# Changing a minibinder against a cytidylate kinase-like protein

The target was a cytidylate kinase-like family protein from Deferribacterales.

Target sequence: MAIVTISRQYGCSGEYVGERVAKALGYQFVNNEIIQYVSILTSTPAHVVKGFDEDYHSNLSAILSKYIDLNIFSDIIKDDPYIKSSTPECIEIPEEESLFDEGIKYNPIFDSESFQKMVERVIFKLAQKGDVVIIGRGAQCILKDHPNTFHVRLYAPFESRVKWVQSKLKIDARTAQQKITDIEQRRKNFIKHYYGAEIDDPTLYHTLINMDKFNIEKTANAIINIVKSNF

Starting binder: SEELKQFLIALADKLMKDFPKDDPLYKLLKKIRDAIENDEPHADLVFEYRKELKKQGKLKEYSVSYELIWTRAEGFEDRV

Predicted structure:
């Protein structure tokens, strides 16, 4: 019984590694997109938000229930008085400034302290369930003191990641370099802001794997073997 | 997943009805919708949509639907 968290540099194929690990262990695979949708769903009552009415709220719930048991989050909605309000006050919209406004494109609007607390509650519920692979979203920091966790970081030389991003996205080297830089800076700032940590600090992780010296399959096999031997 | 893709296409179509066809918000939503349908990167378009929402004073009003759309664009980038 383990909770595997995978932090990754952009271009290191963290989701592909995570999917293989989850499949081999019979664990649930949960990526950042699913975590985000669940957190938005649990933070926004359907009847109070323009452009996201009851029909769309129900449709998203039905879709998400195919990937994750939404019942594990039901007590979050019932017991939080801020979620019951007609205004989404537990979701604070950044004013004129965000951590990454101007010049950093990949900054979500929902990065307030209140929303991040909802994300943490979602991740704690996943950890309580167990047998899960969680990609990104600061799970290594959120679950730092949680039992039965295995924290992994995937990294590679910048030049290798430029080549991989170029190939995957069919873009020139300059564009790939800019994407890597912007996304990595955003992730670093997120971890530092919410957890006072450096994302590259090796003490946050049980293991770091160089994807230029390994590959997706060898990396997945290494993680699987560590989990089977130790959890 | 294909279901999340279709959900977001439908959301974009619904949001477009809030604006006349010559509104920059309509035009940006149409580009985002088409990019989602074609499995193309669209984070840059979504960022321009955020900036236009802010310029028109509509960012709070459309914040949840914006965040759903942004989540899909970020998810596309995260698979790299």

All structures and outcomes below are a model's predictions, unverified by measurement.

## Helices 3 and 4 of the binder

The first candidate was G75A, at a helix 4 glycine that only grazed the target's Glu33. The variant was predicted to bind about as well as the start, which remained the running best. Alanine rested against Glu33, but one methyl group probably added too little to matter.

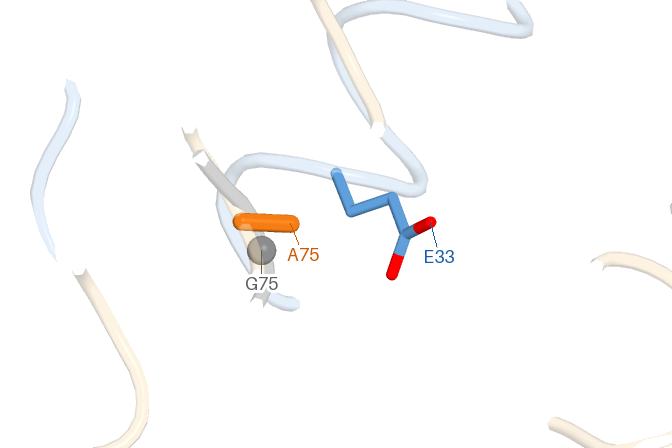
G75A beside the target's Glu33, with the old side chain gray, the new one orange and target residues blue. Only one of the repeated predictions is pictured each time, with dashes for its possible hydrogen bonds; some don't hold up in repeat predictions, and the text doesn't count them.

F47L replaced a helix 3 ring lying against the target's Lys105. It was a comparable predicted hit to the running best and was not kept. Leucine reached both Lys105 and Tyr106, so an aromatic ring seemed unnecessary here.

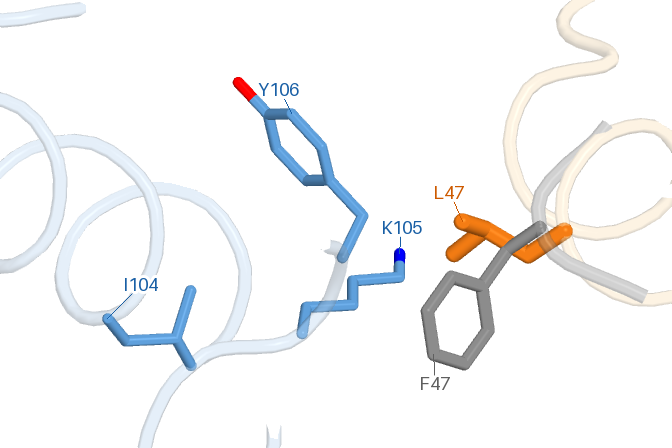
F47L with the target's Ile104, Lys105 and Tyr106.

In E61D/R79A, on helix 4, Glu61 had touched the target's Lys50, and Arg79 had formed a salt bridge with its Glu33. The model placed the pair level with the running best, which stayed. Aspartate still met Lys50, while alanine gave up the bridge, suggesting that it was dispensable.

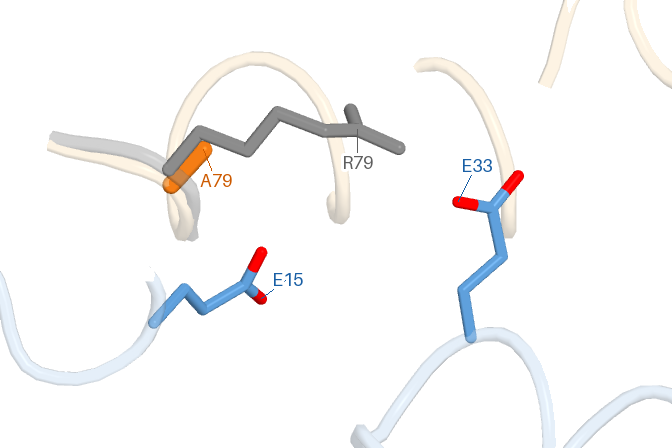
R79A with the target's Glu15 and Glu33.

K60Y/E61D/R72K changed helix 4 residues that contacted the target's Ile93, Lys50 and Glu33, respectively. The variant was expected to bind about equally well and was set aside. Tyr60 merely brushed the target's Pro88, Asp61 made a backbone hydrogen bond with Lys50, and Lys72 lost arginine's salt bridge. These side chains apparently contributed little.

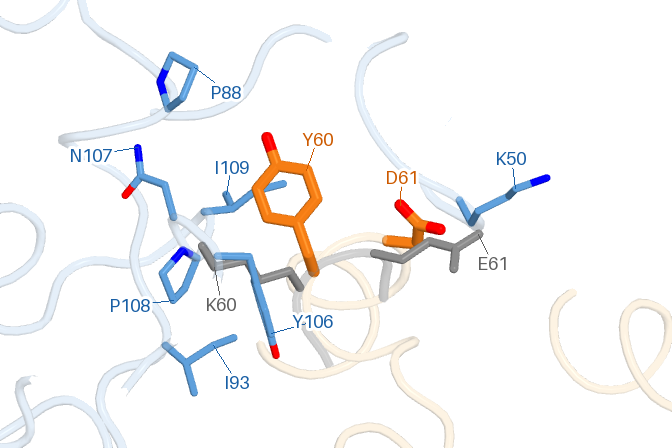
K60Y and E61D with target residues including Lys50, Pro88 and Ile93.

Next came Y62W/L68Y/R79Y. Tyr62 had lain against the target's Lys50, Leu68 against its Tyr37, Ile40 and Phe52, and Arg79 had paired with its Glu33. This was a weaker predicted hit and was dropped. The binder docked differently: Trp62 had no stable partner, Tyr68 moved to the target's Ser43 and Thr44, and Tyr79 to its Ile109 and Arg186. Tyrosine may have been too bulky for leucine's hydrophobic site, though no change was tested alone.

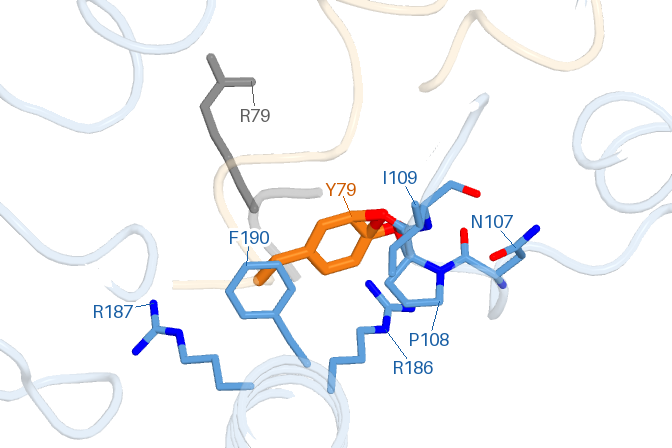
R79Y near the target's Ile109 and Arg186, with the old binder laid onto the new pose.

## Helix 1 and the middle of helix 4

L4V/Y66R/R79K altered Leu4 in helix 1, which touched the target's Tyr37 and Ile63, along with Tyr66, against its Ile109, and the Arg79 salt bridge. Modelling put the candidate far below the running best, and it was discarded. No reliable placement emerged, leaving no contacts to interpret. Since alanine had been tolerated at 79, weakened hydrophobic packing at 4 or 66 was the likelier cause.

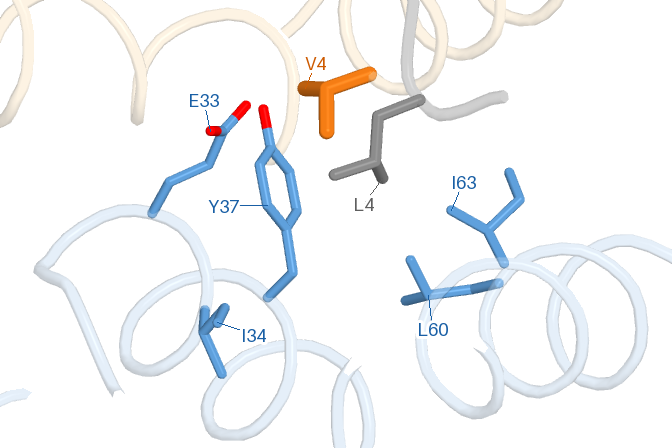
L4V with target residues including Tyr37 and Ile63.

S63A removed a hydroxyl beside the target's Ile93. The variant was predicted to bind about as well, so the starting design stayed. Alanine kept the contact, suggesting that the hydroxyl did little.

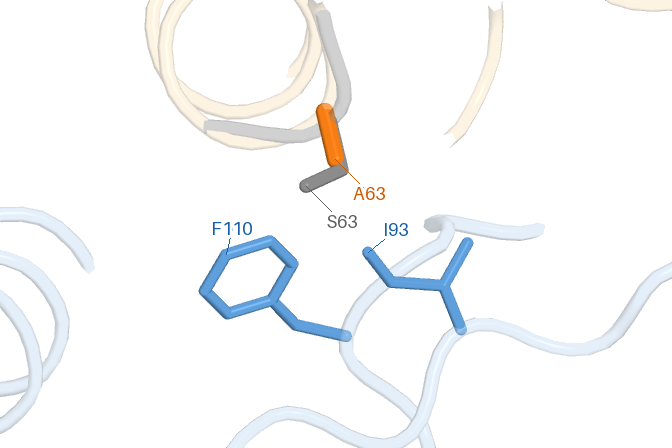
S63A with the target's Ile93 and Phe110.

L8R/E67D changed Leu8, which skimmed the target's Tyr37, and Glu67, which hydrogen-bonded to its Gln36 and the backbone of Ile109 and Phe110. The result was a weaker predicted hit, not carried forward. The binder shifted, with Arg8 against Tyr37 and Asp67 touching only Ile109. Aspartate was perhaps too short for those hydrogen bonds, although the arginine could also have been responsible.

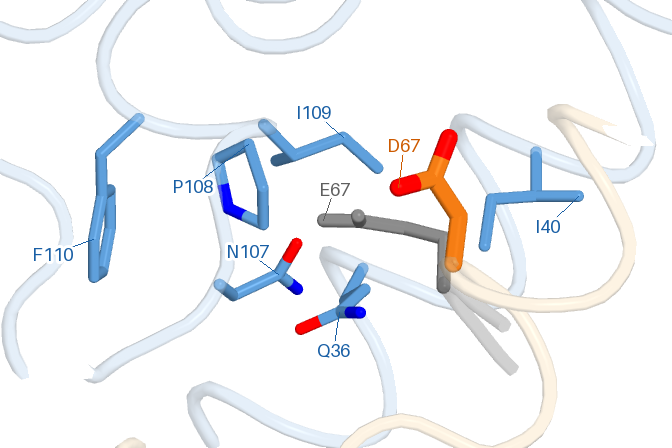
E67D with target residues including Gln36, Ile109 and Phe110.

L4F/S63Q/S65Y enlarged residues touching the target's Tyr37 and Ile63 (Leu4), Ile93 (Ser63) and Gly51 (Ser65). The prediction placed it above the running best, and all three changes were kept. Phe4 retained leucine's partners and added the target's Leu60, Leu64 and Tyr67. Gln63 met the target's Phe110, while Tyr65 lay against its Phe52 and Tyr56 and hydrogen-bonded to Asp53. The rings plausibly buried more hydrophobic surface, but no single change could be credited.

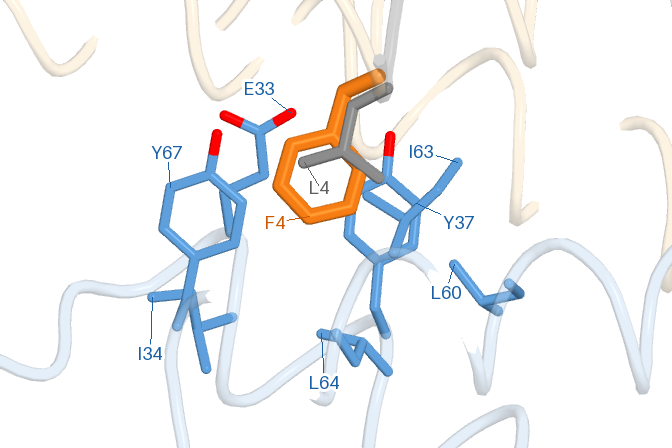
L4F with target residues including Tyr37, Leu60, Ile63, Leu64 and Tyr67.

E67K reversed a charge at a position that now had only glancing contact with the target's Ile40. The variant was expected to bind about as well as the running best and was not adopted. Lysine settled against Ile40 but found no charged partner, which may explain the lack of gain.

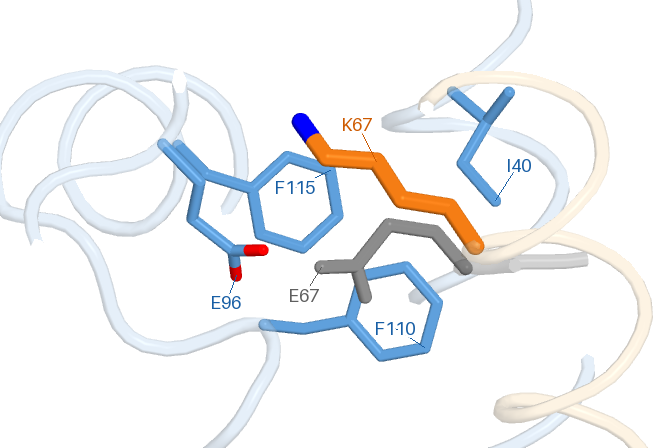
E67K with the target's Ile40, Glu96, Phe110 and Phe115.

## The two ends of the binder

In L11F/R72N/V80Q, Leu11 had touched the target's Phe52, Arg72 had bridged to its Glu33, and the terminal Val80 had nestled against its Tyr10, Lys168 and Leu169. This was a far weaker predicted hit and was rejected. The binder shifted, and Phe11 lay against the target's Gly51, Phe52 and Tyr56, while the binder's Tyr65 lost the latter two. Asn72 made little contact, and Gln80 lost Tyr10. Competition between the rings, or a polar residue replacing valine, could have been the cause.

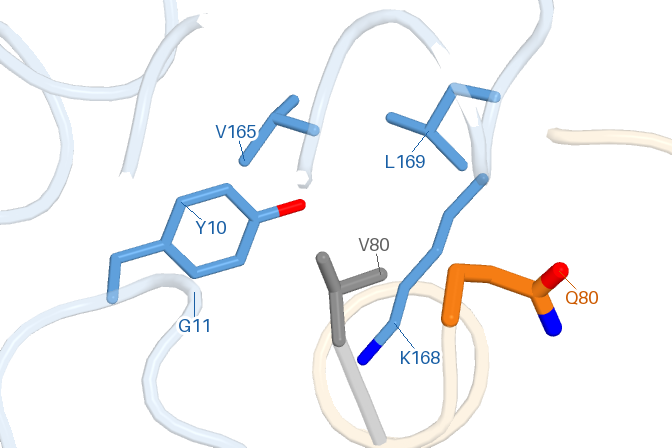
V80Q with target residues including Tyr10, Lys168 and Leu169.

F7Y/V64A changed Phe7, set against the target's Tyr56, Asn59, Leu60 and Ile63, and Val64, against its Thr44, Tyr56 and Phe110. The model put it far below the running best, which stayed. Tyr7 kept its partners and even hydrogen-bonded to the Tyr56 backbone, while Ala64 touched only the target's Phe52. Lost valine packing or the cost of burying a hydroxyl may have outweighed the new bond.

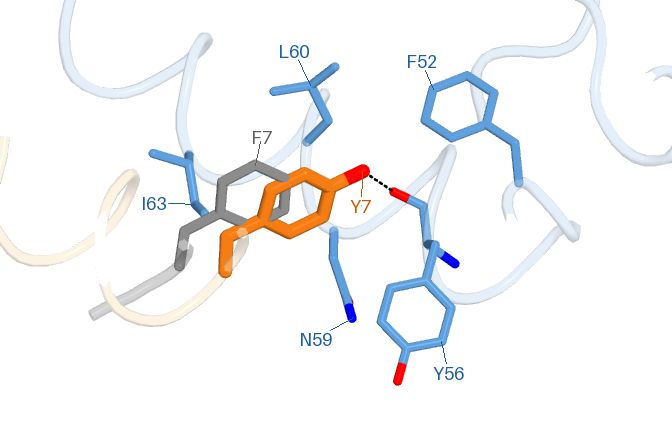
F7Y with target residues including Tyr56, Asn59, Leu60 and Ile63.

S1H/F4N replaced Ser1, which grazed the target's Tyr67, and Phe4, in its broad hydrophobic patch. The variant was predicted to bind far worse and was dropped. His1 remained peripheral, Asn4 made only faint contacts, and the binder shifted. A small polar amide was probably a poor substitute for the ring.

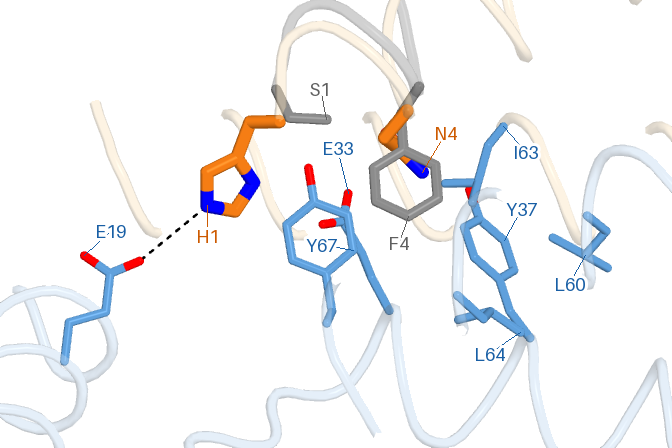
F4N and S1H with target residues including Tyr37, Leu60, Ile63, Leu64 and Tyr67.

## Around the target's Glu33 to Ile40 and Tyr56

D18E/R72Y changed Asp18 in helix 1, which had no lasting target contact, and Arg72, paired with the target's Glu33. It was a stronger predicted hit and became the running best. Glu18 stayed clear of the target, and Tyr72 only brushed its Glu33 and Tyr37, so their own contacts did not explain the gain. A subtle repacking may have helped, as the binder's Phe4 reached the target's Ile34, and its Leu11 and Lys14 returned to the target's Tyr56.

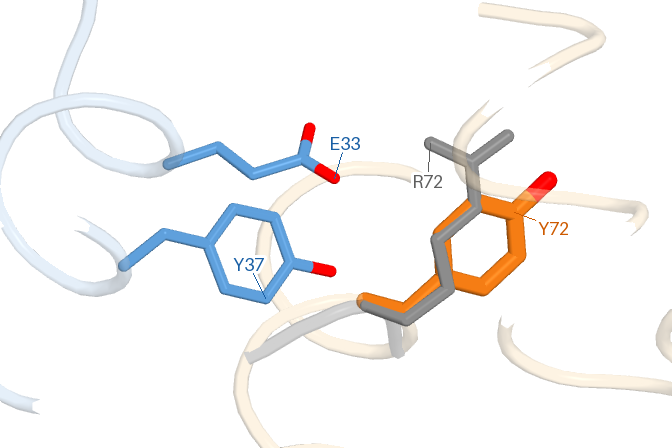
R72Y with the target's Glu33 and Tyr37.

E67K was tried on this background, where Glu67 lay against the target's Ile40 and Phe110. Modelling placed it above the running best, and it was kept. Lysine formed a salt bridge with the target's Asp111, hydrogen-bonded to its Gln36 and ran along Ile40, Ile91 and Phe115. A long, greasy stem with a positive tip apparently suited this site, despite the target's nearby Arg137. The earlier E67K had lacked that bridge, so the benefit seemed to depend on the rest of the binder.

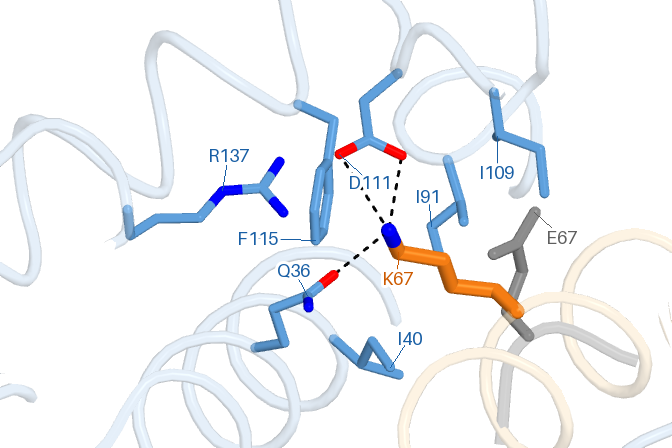
E67K with target residues including Gln36, Ile40, Ile91, Asp111, Phe115 and Arg137.

F7T/Y72I replaced Phe7, still against the target's Tyr56, Asn59, Leu60 and Ile63, and the lightly engaged Tyr72. The variant was expected to bind far worse and was discarded. Thr7 retained only Tyr56, while Ile72 skimmed the same residues as tyrosine. Lost packing at 7 was the likelier cause, though it was not isolated.

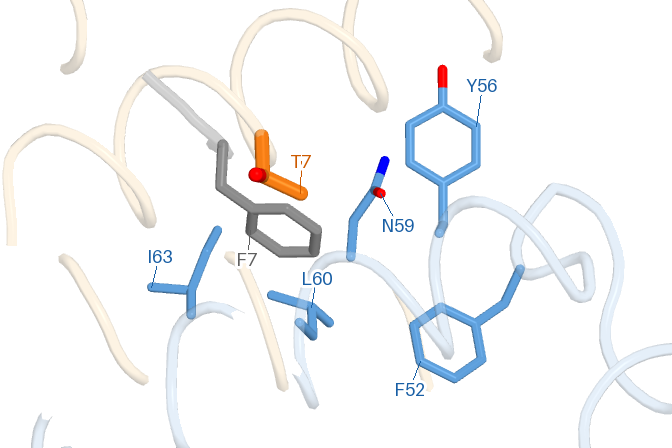
F7T with target residues including Tyr56, Asn59, Leu60 and Ile63.

## The interface as a whole

The best design carried L4F/D18E/S63Q/S65Y/E67K/R72Y. It was predicted to bind far better than the start, with a confidently modelled interface.

Final binder: SEEFKQFLIALADKLMKEFPKDDPLYKLLKKIRDAIENDEPHADLVFEYRKELKKQGKLKEYQVYYKLIWTYAEGFEDRV

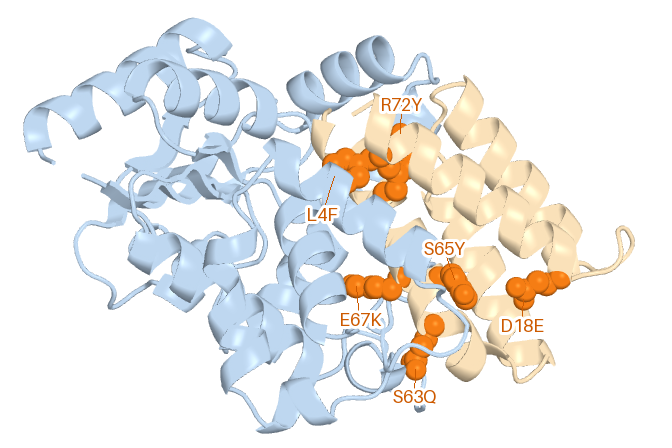
The final complex, with the target pale blue, the binder pale orange and side chains differing from the start as orange spheres.

The predictions favored phenylalanine at binder positions 4 and 7, covering the target's hydrophobic surface around Tyr37, Tyr56, Leu60 and Ile63. On helix 4, they favored Val64, Tyr65 and Leu68 around the target's Phe52, and Lys67 where it could reach the target's Asp111. At the tail, the binder's Asp78, never varied, paired with the target's Arg8 and Arg187, while Val80 supplied a hydrophobic contact near its Tyr10 and Leu169.

Binder positions 47, 60, 61, 63 and 75 tolerated the changes tried, and neither arginine bridge to the target's Glu33 appeared essential. The predictions argued against smaller or more polar residues at 4, 7, 64 and 80, aspartate at 67, and larger rings at 11 and 68, although each warning came from combined changes.